The target was a nitroreductase family deazaflavin-dependent oxidoreductase from an Acidimicrobiia bacterium, possibly a single domain of it. Its site combined exposed aromatic and aliphatic side chains with a few charged ones, spread over strands, loops and helices. The binder was a 69-residue minibinder. Every structure here, and every gain, loss or tie, was estimated by computation rather than measured.

Target sequence: MDDATIDILKNTLTIDFSTIGAKSGKPSRIEIWAWWFEDRYLITGTPGPRHWMANIAKNPEVVVHVRDLDLPGRATVVDDREFRRRFFESRESAWYKTQVELDALVETAPMIEIAFESE

Starting design: STADLTLSEISEEIQKTIRRIKRAIKDGSSEERLTFLVNTLQPYLLFYADRRERNKANGGAGDDDEAPQ

Modelled complex:
Amino acid sequence: MDDATIDILKNTLTIDFSTIGAKSGKPSRIEIWAWWFEDRYLITGTPGPRHWMANIAKNPEVVVHVRDLDLPGRATVVDDREFRRRFFESRESAWYKTQVELDALVETAPMIEIAFESE
Amino acid sequence: STADLTLSEISEEIQKTIRRIKRAIKDGSSEERLTFLVNTLQPYLLFYADRRERNKANGGAGDDDEAPQ
Repeated sequence: MDDATIDILKNTLTIDFSTIGAKSGKPSRIEIWAWWFEDRYLITGTPGPRHWMANIAKNPEVVVHVRDLDLPGRATVVDDREFRRRFFESRESAWYKTQVELDALVETAPMIEIAFESE
Repeated sequence: STADLTLSEISEEIQKTIRRIKRAIKDGSSEERLTFLVNTLQPYLLFYADRRERNKANGGAGDDDEAPQ
């Protein structure tokens, strides 16, 4: 992935994110926050169930839509507690701590990482 | 330099978000939609502040940033 695309991802919080519906089998496209953190591309939320978590559990192939780009990738769950703590302790993610206590975010927040297709 | 483009890009995303909020109010959008848009401003402002600090450390490449009081 070229440097220009990385810069777009680093500086654009609000993206569209497409998953394959777990029950419908059809694309499901939503507007959501995504984060570049420690060279990983993350989607997360406050604790609770999410359709996109269920979708990627069944089909991990996803697309990130940002600016004029459609970036195919593969989603995996982030369960490393130390990494999750570093993310939720970061200055940029401060909004999450206004909603939920840090320990609950670290233990139970939905979090995935997206690995983009290499070319 | 990419530093100048970065601040401009984040500023444009903030302005887009503000325009989306105005449109959502006019259109009578759901509380969930409005809350998502309004909540988006805080992390974008932190992105902007972080990049602005990086630019000052790298020799102040940002154009015409207003000095704080």

In the starting model, the binder's second helix made most of the contacts. Its F36, N39, T40, Q42, P43, Y44 and F47 lay across a largely hydrophobic surface that included target L13, W33, W35 and W95. Binder R20, on the first helix, and R33, on the second, both formed salt bridges with target E31.

## Variant 1: I10V+F47P

The I10V+F47P variant looked, in prediction, like a far worse binder than the starting design. Binder I10, on the first helix, had rested against target N11, and F47, on the second, had covered target L13, W35 and E92. The variant could not be placed reliably. Proline removes the aromatic ring and tends to disrupt a helix, making it the likelier cause, though the shorter valine may have contributed.

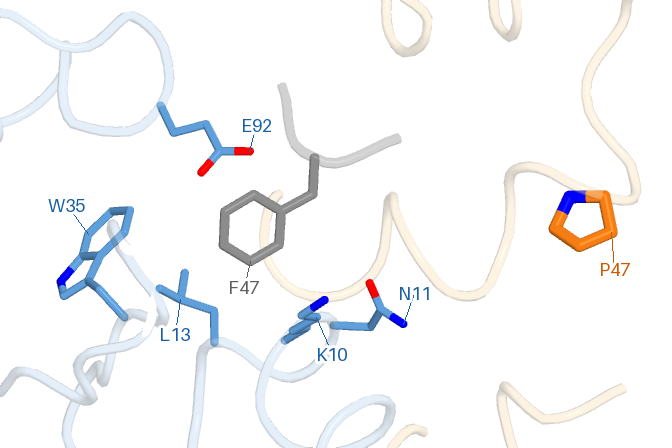
F47P laid onto the earlier pose near target L13, W35 and E92, with the old side chain gray, the new one orange and target residues blue. These views use one predicted model apiece and draw its polar contacts as dashes; the text counts only contacts that most of the models share.

## Variant 2: T40N

By the model's reckoning, T40N was a much weaker binder than the starting design. Binder T40 had both hydrogen-bonded to target W33 and packed against it, and with asparagine the binding mode became uncertain. Asparagine can also form hydrogen bonds, so the result suggested that the position depended on threonine's compact shape and the placement of its hydroxyl.

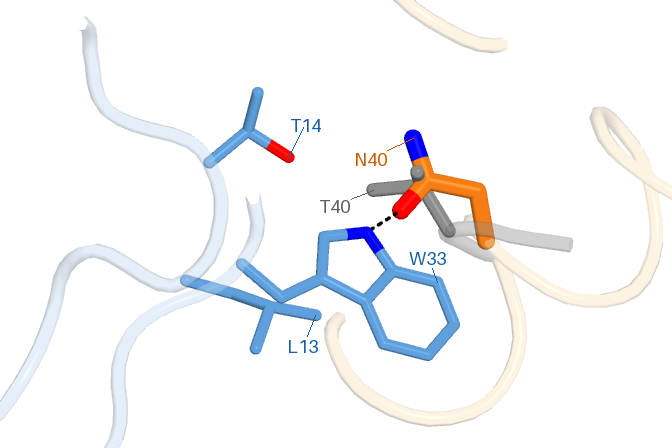
T40N with target L13, T14 and W33.

## Variant 3: Y44K+L46I

With Y44K+L46I, affinity was expected to fall sharply. Binder Y44 had lain against target T12 and L13 and hydrogen-bonded to the backbone of target L13 and T14, while binder L46 touched target R91. No dependable arrangement emerged. Lysine offers a flexible, charged chain in place of a flat ring, and isoleucine suits helices somewhat less than leucine, so either could have hurt.

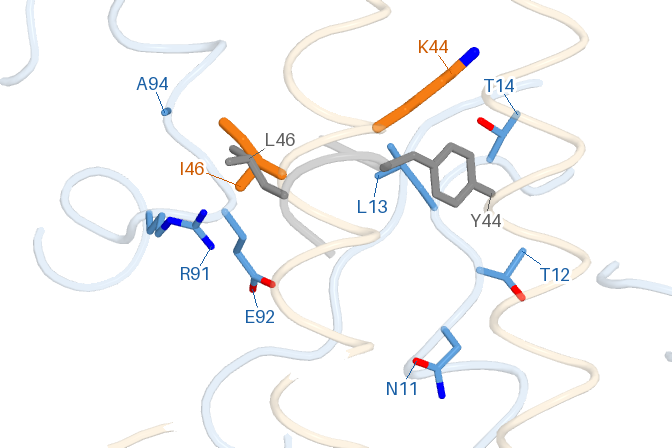
Y44K+L46I with target T12, L13, T14 and R91.

## Variant 4: I10F+Y44F

The predicted affinity of I10F+Y44F was severely compromised relative to the starting design. The model was unsure where this binder sat. Phenylalanine kept the ring of binder Y44 but lacked the hydroxyl that could bond to the target backbone. That loss was one possible explanation, and the added bulk at binder position 10, beside target N11, was another.

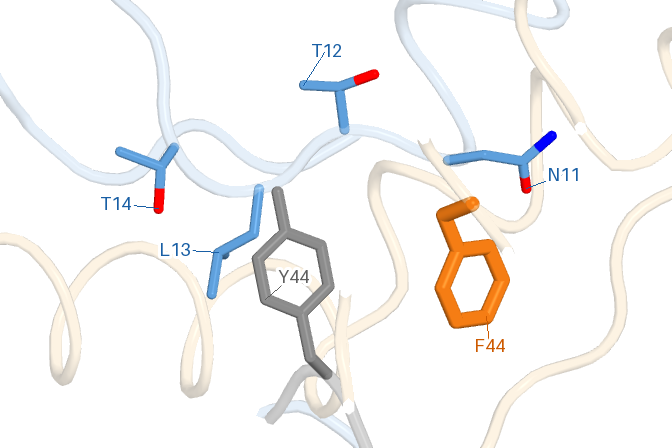
Y44F laid onto the earlier pose near target T12, L13 and T14.

## Variant 5: T2L+A3V

For T2L+A3V, the modelled interface bound far better than that of the starting design. Binder T2 and A3, in the N-terminal loop, had made no consistent contact with the target. The new L2 packed against target N11, L13 and W35 and formed a backbone-to-backbone hydrogen bond with target K10. The new V3 lay against target R91 and E92.

The more hydrophobic side chains probably anchored the loop as an extension of the interface, with leucine covering nonpolar surface and valine meeting the carbon portions of two charged residues. Their separate contributions were unknown. Both were carried forward into the new best design so far.

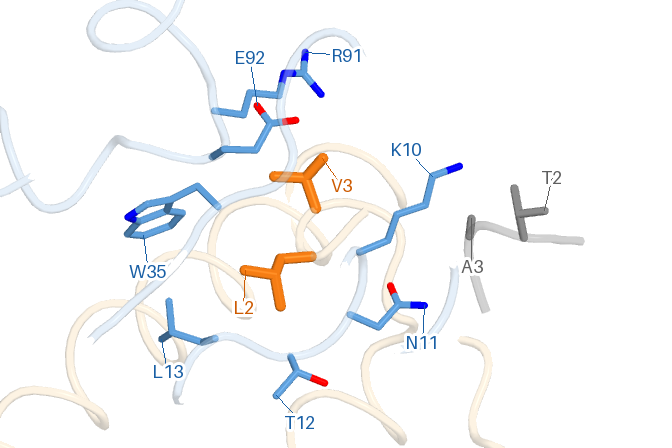
T2L+A3V, with the old binder laid onto the new pose, near target K10, N11, L13, W35, R91 and E92.

## Variant 6: L37I

L37I amounted to a large predicted setback from the best design so far. Binder L37, on the second helix, had only grazed target E31, yet its isomer left the complex without a trustworthy geometry. So slight a contact did not explain the result. Branching nearer the backbone may have disturbed the binder's own packing.

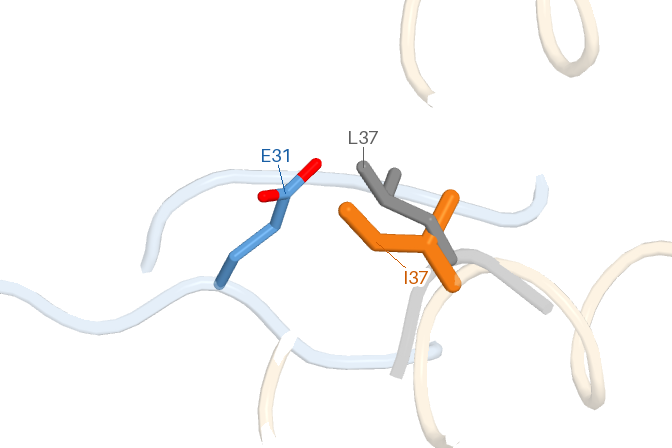
L37I laid onto the earlier pose near target E31.

## Variant 7: V3R+T40I

V3R+T40I appeared in the calculations to be a much poorer binder than the best design so far, and no clear binding mode was found. Arginine at binder position 3 put a long cation where valine had fitted against target R91 and E92, one of like charge and one of opposite charge. Isoleucine kept the branching of binder T40 but could not make its hydrogen bond to target W33. The second change echoed T40N, although either could have been responsible.

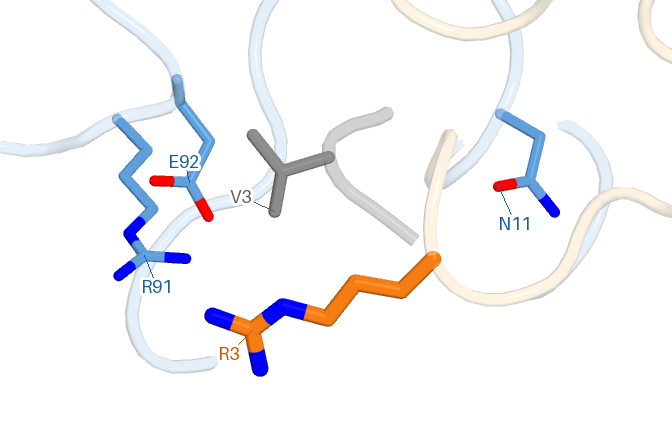
V3R laid onto the earlier pose near target R91 and E92.

## Variant 8: L37Y+R54N

The model rated L37Y+R54N a far weaker binder than the best design so far. Binder R54, on the second helix, had packed against target R91 despite their shared positive charge. Asparagine removed the like-charge pairing but also shortened the side chain, and the variant's placement was doubtful. With L37I having fared badly alone, replacing binder L37 was a plausible cause, so little could be concluded about R54.

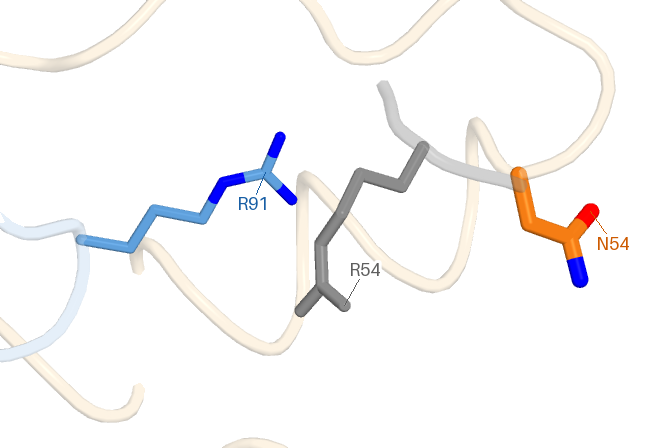
R54N laid onto the earlier pose near target R91.

## Variant 9: L5F+R33M

Given L5F+R33M, affinity was predicted to drop steeply from the best design so far. Binder L5, in the N-terminal loop, had touched target N11, and binder R33 had paired with target E31. The pair of mutations yielded no reliable model of the complex. Methionine cannot form a salt bridge, and phenylalanine may have been too bulky for the loop.

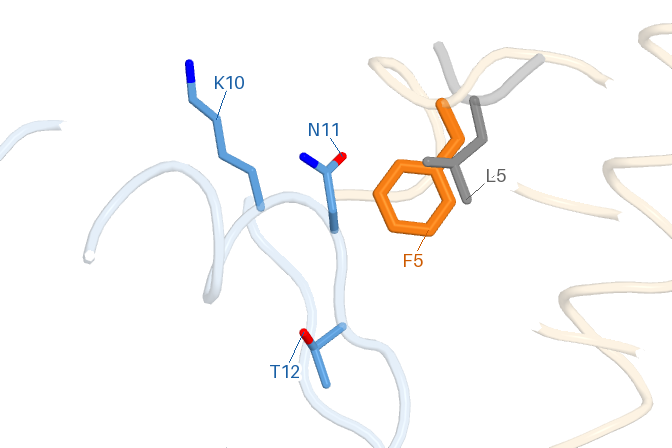
L5F laid onto the earlier pose near target K10, N11 and T12.

## Variant 10: R33E+F36W

Computed affinity for R33E+F36W fell into a much lower class than that of the best design so far, and the binder's position was unresolved. Glutamate at binder position 33 would face target E31 with the same charge, turning attraction into repulsion. Binder F36 had nestled among target T14, E31, I32 and W33, where a larger indole might not fit. The two effects could not be separated.

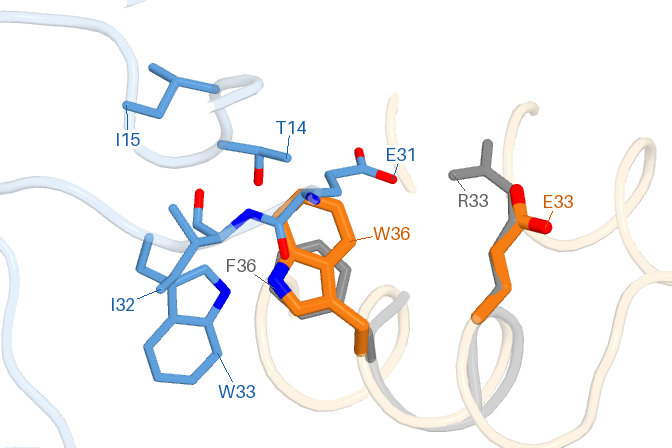
R33E+F36W laid onto the earlier pose near target T14, E31, I32 and W33.

## Variant 11: S1K+R33Q

The S1K+R33Q interface was predicted to bind far worse than that of the best design so far. Binder S1 had made a backbone hydrogen bond with target N11 and another hydrogen bond with target E92. Lysine could in principle pair with that glutamate, but no convincing complex formed in the model. Glutamine left binder position 33 polar but uncharged, so a lost salt bridge to target E31 was again a candidate explanation.

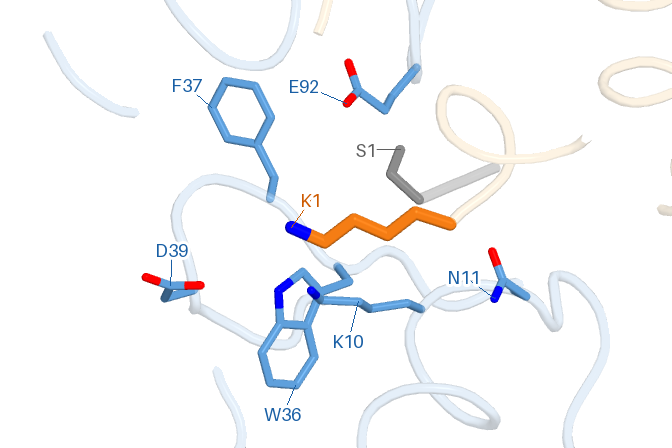
S1K laid onto the earlier pose near target K10, N11 and E92.

## Variant 12: P43V

P43V came out as a clear predicted improvement on the best design so far. Valine packed against the same target residues as proline had: L13, W33 and W95. Nearby, binder N39 gained packing against target W95, while binder Q42 lost it.

With its partners unchanged, valine may have helped by fitting the hydrophobic patch better, or by restoring the backbone NH that proline lacks and regularizing the second helix. P43V was carried forward alongside T2L+A3V.

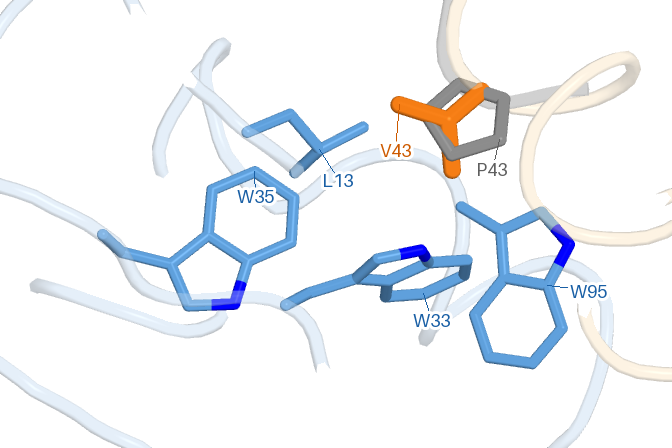
P43V with target L13, W33, W35 and W95.

## Variant 13: F36Y+L46S

In the model, F36Y+L46S looked like a far worse binder than the best design so far, with no well-defined placement. Tyrosine added a hydroxyl to the binder ring that sat among target T14, E31, I32 and W33, where it may have lacked room or a partner. Binder L46 by now lay against target A94 and W95, and serine would give up most of that nonpolar contact. Either change could account for the decline.

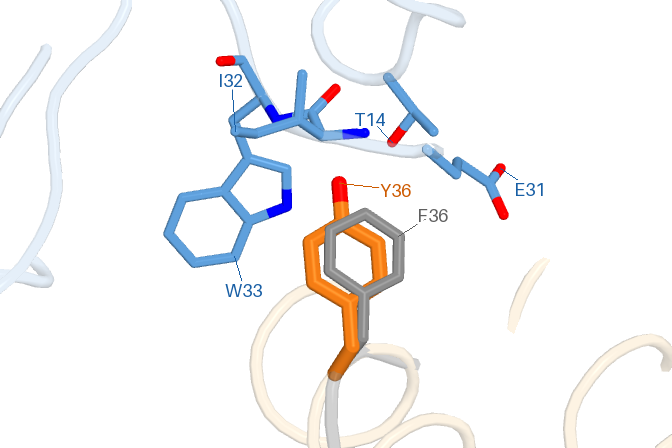
F36Y laid onto the earlier pose near target T14, E31, I32 and W33.

## Variant 14: L2I

By the model's estimate, L2I was about as good a binder as the best design so far. Isoleucine kept the backbone hydrogen bond with target K10 and the packing against target N11, T12, L13 and W35. Binder S1 traded its bond to target N11 for one to target E92, and binder F47 gained contact with target W35. Position 2 seemed to accept either aliphatic shape, and leucine was retained.

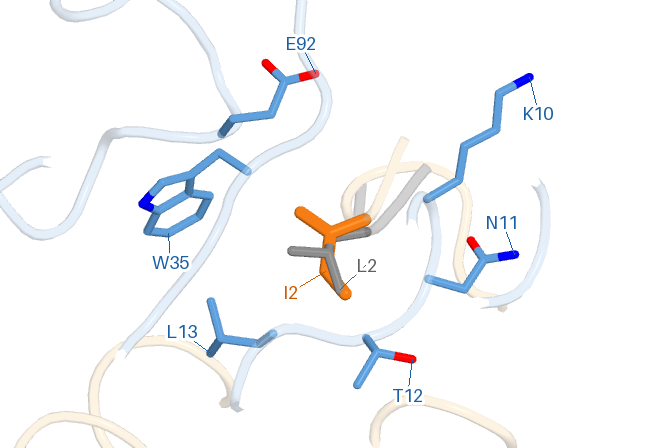
L2I with target K10, N11, T12, L13 and W35.

## Variant 15: R20Y+D50Y

With R20Y+D50Y, affinity was expected to decrease greatly from the best design so far. Binder R20 had formed a salt bridge with target E31. Binder D50, which started out near the like-charged target E92, by now formed one with target R91. The tyrosines removed both ion pairs and added bulk, which probably explained why the model could no longer position the binder with confidence.

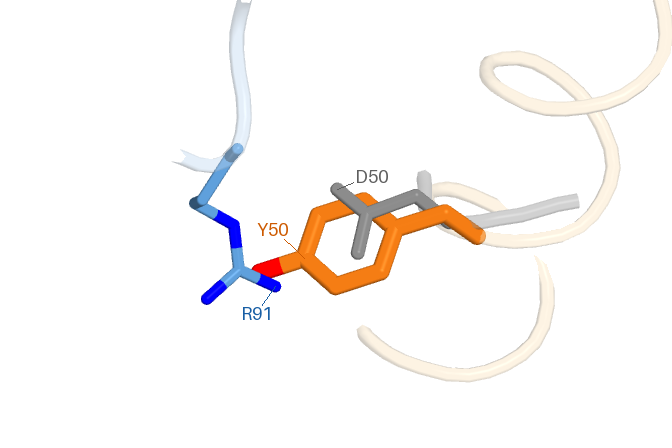
D50Y laid onto the earlier pose near target R91.

## Variant 16: R33E+V43L

The predicted affinity of R33E+V43L was badly compromised against the best design so far, and its binding geometry was uncertain. Leucine might have crowded the space that binder V43 filled among target L13, W33 and W95. However, the charge reversal opposite target E31 could have sufficed, so leucine itself was not ruled out.

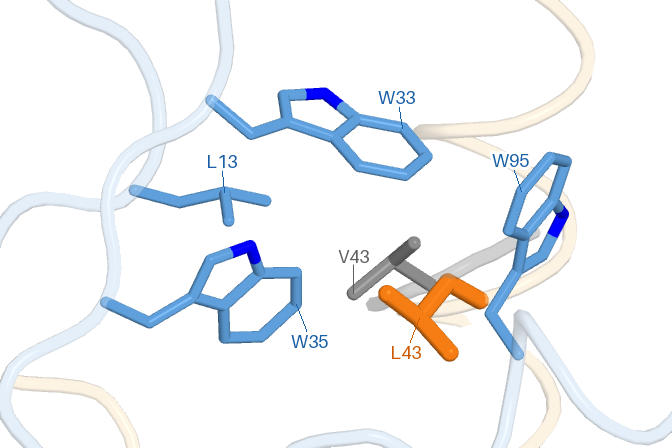
V43L laid onto the earlier pose near target L13, W33, W35 and W95.

## Variant 17: N39S+D50E

For N39S+D50E, the computed interface bound much like that of the best design so far. Serine at binder position 39 still touched target W33 and W95, and glutamate at position 50 preserved the salt bridge with target R91. Keeping both polarity and charge apparently made the changes in length tolerable. Neither mutation was carried forward.

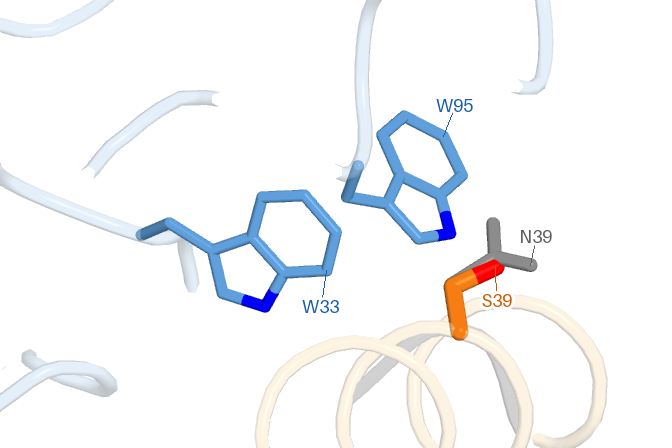
N39S with target W33 and W95.

## Variant 18: T40M+V43Y

T40M+V43Y was a major predicted setback from the best design so far, giving no credible model of the complex. Methionine removed the hydroxyl with which binder T40 bonded to target W33. Tyrosine put a large ring where binder V43 had met target L13, W33 and W95. Enlarging two residues one helical turn apart may have kept the helix from lying close to the target.

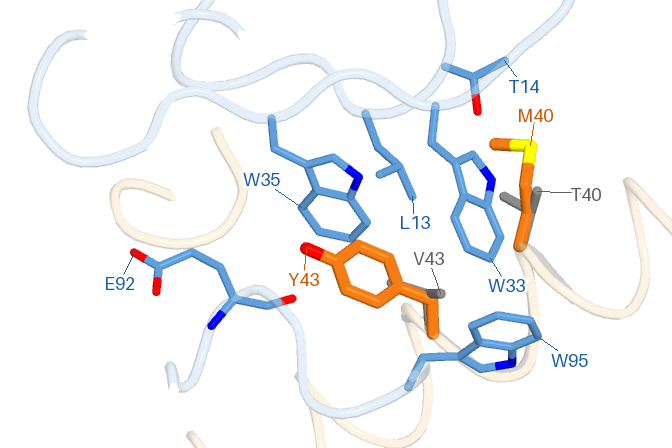
T40M+V43Y laid onto the earlier pose near target L13, W33 and W95.

## The final design

The best design overall carried T2L+A3V+P43V. It was predicted to bind far better than the starting design, and its interface was modelled with confidence.

Final sequence: SLVDLTLSEISEEIQKTIRRIKRAIKDGSSEERLTFLVNTLQVYLLFYADRRERNKANGGAGDDDEAPQ

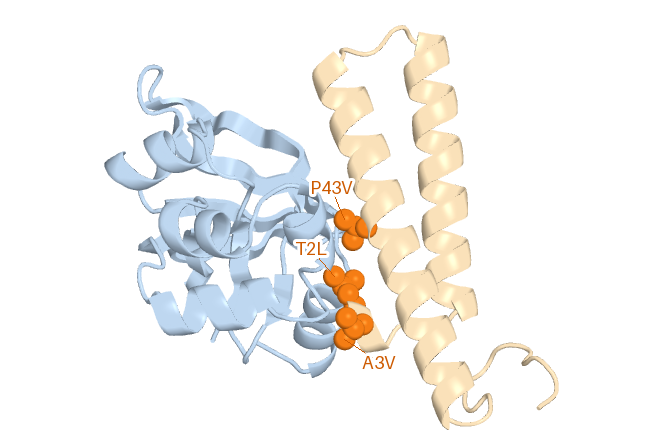
The whole final complex, with the target pale blue, the binder pale orange and the side chains that differ from the start as orange spheres.

## What the target wanted from a binder

The predictions favored a helix lying across target L13, W33 and W95, extended by a hydrophobic N-terminal loop. In that loop, leucine or isoleucine suited binder position 2, against target L13 and W35, together with valine at position 3, against target R91 and E92. On the helix, valine was preferred to proline at position 43, and threonine at position 40 supplied both packing and a hydrogen bond to target W33. Binder L37 was best left alone despite its minimal contact.

The predictions also favored keeping binder F36, Y44, L46 and F47 as the surrounding aromatic and aliphatic contacts, R20 and R33 opposite target E31, and an acidic residue at position 50 opposite target R91. This evidence was less direct, because those positions were only changed in pairs. Serine at position 39 and glutamate at position 50 were tolerated together.

The changes to avoid, on these predictions, were replacing binder T40 or L37 and, more tentatively, putting proline in the contact helix, adding bulk at positions 36 and 43, or removing the positive charges that faced target E31.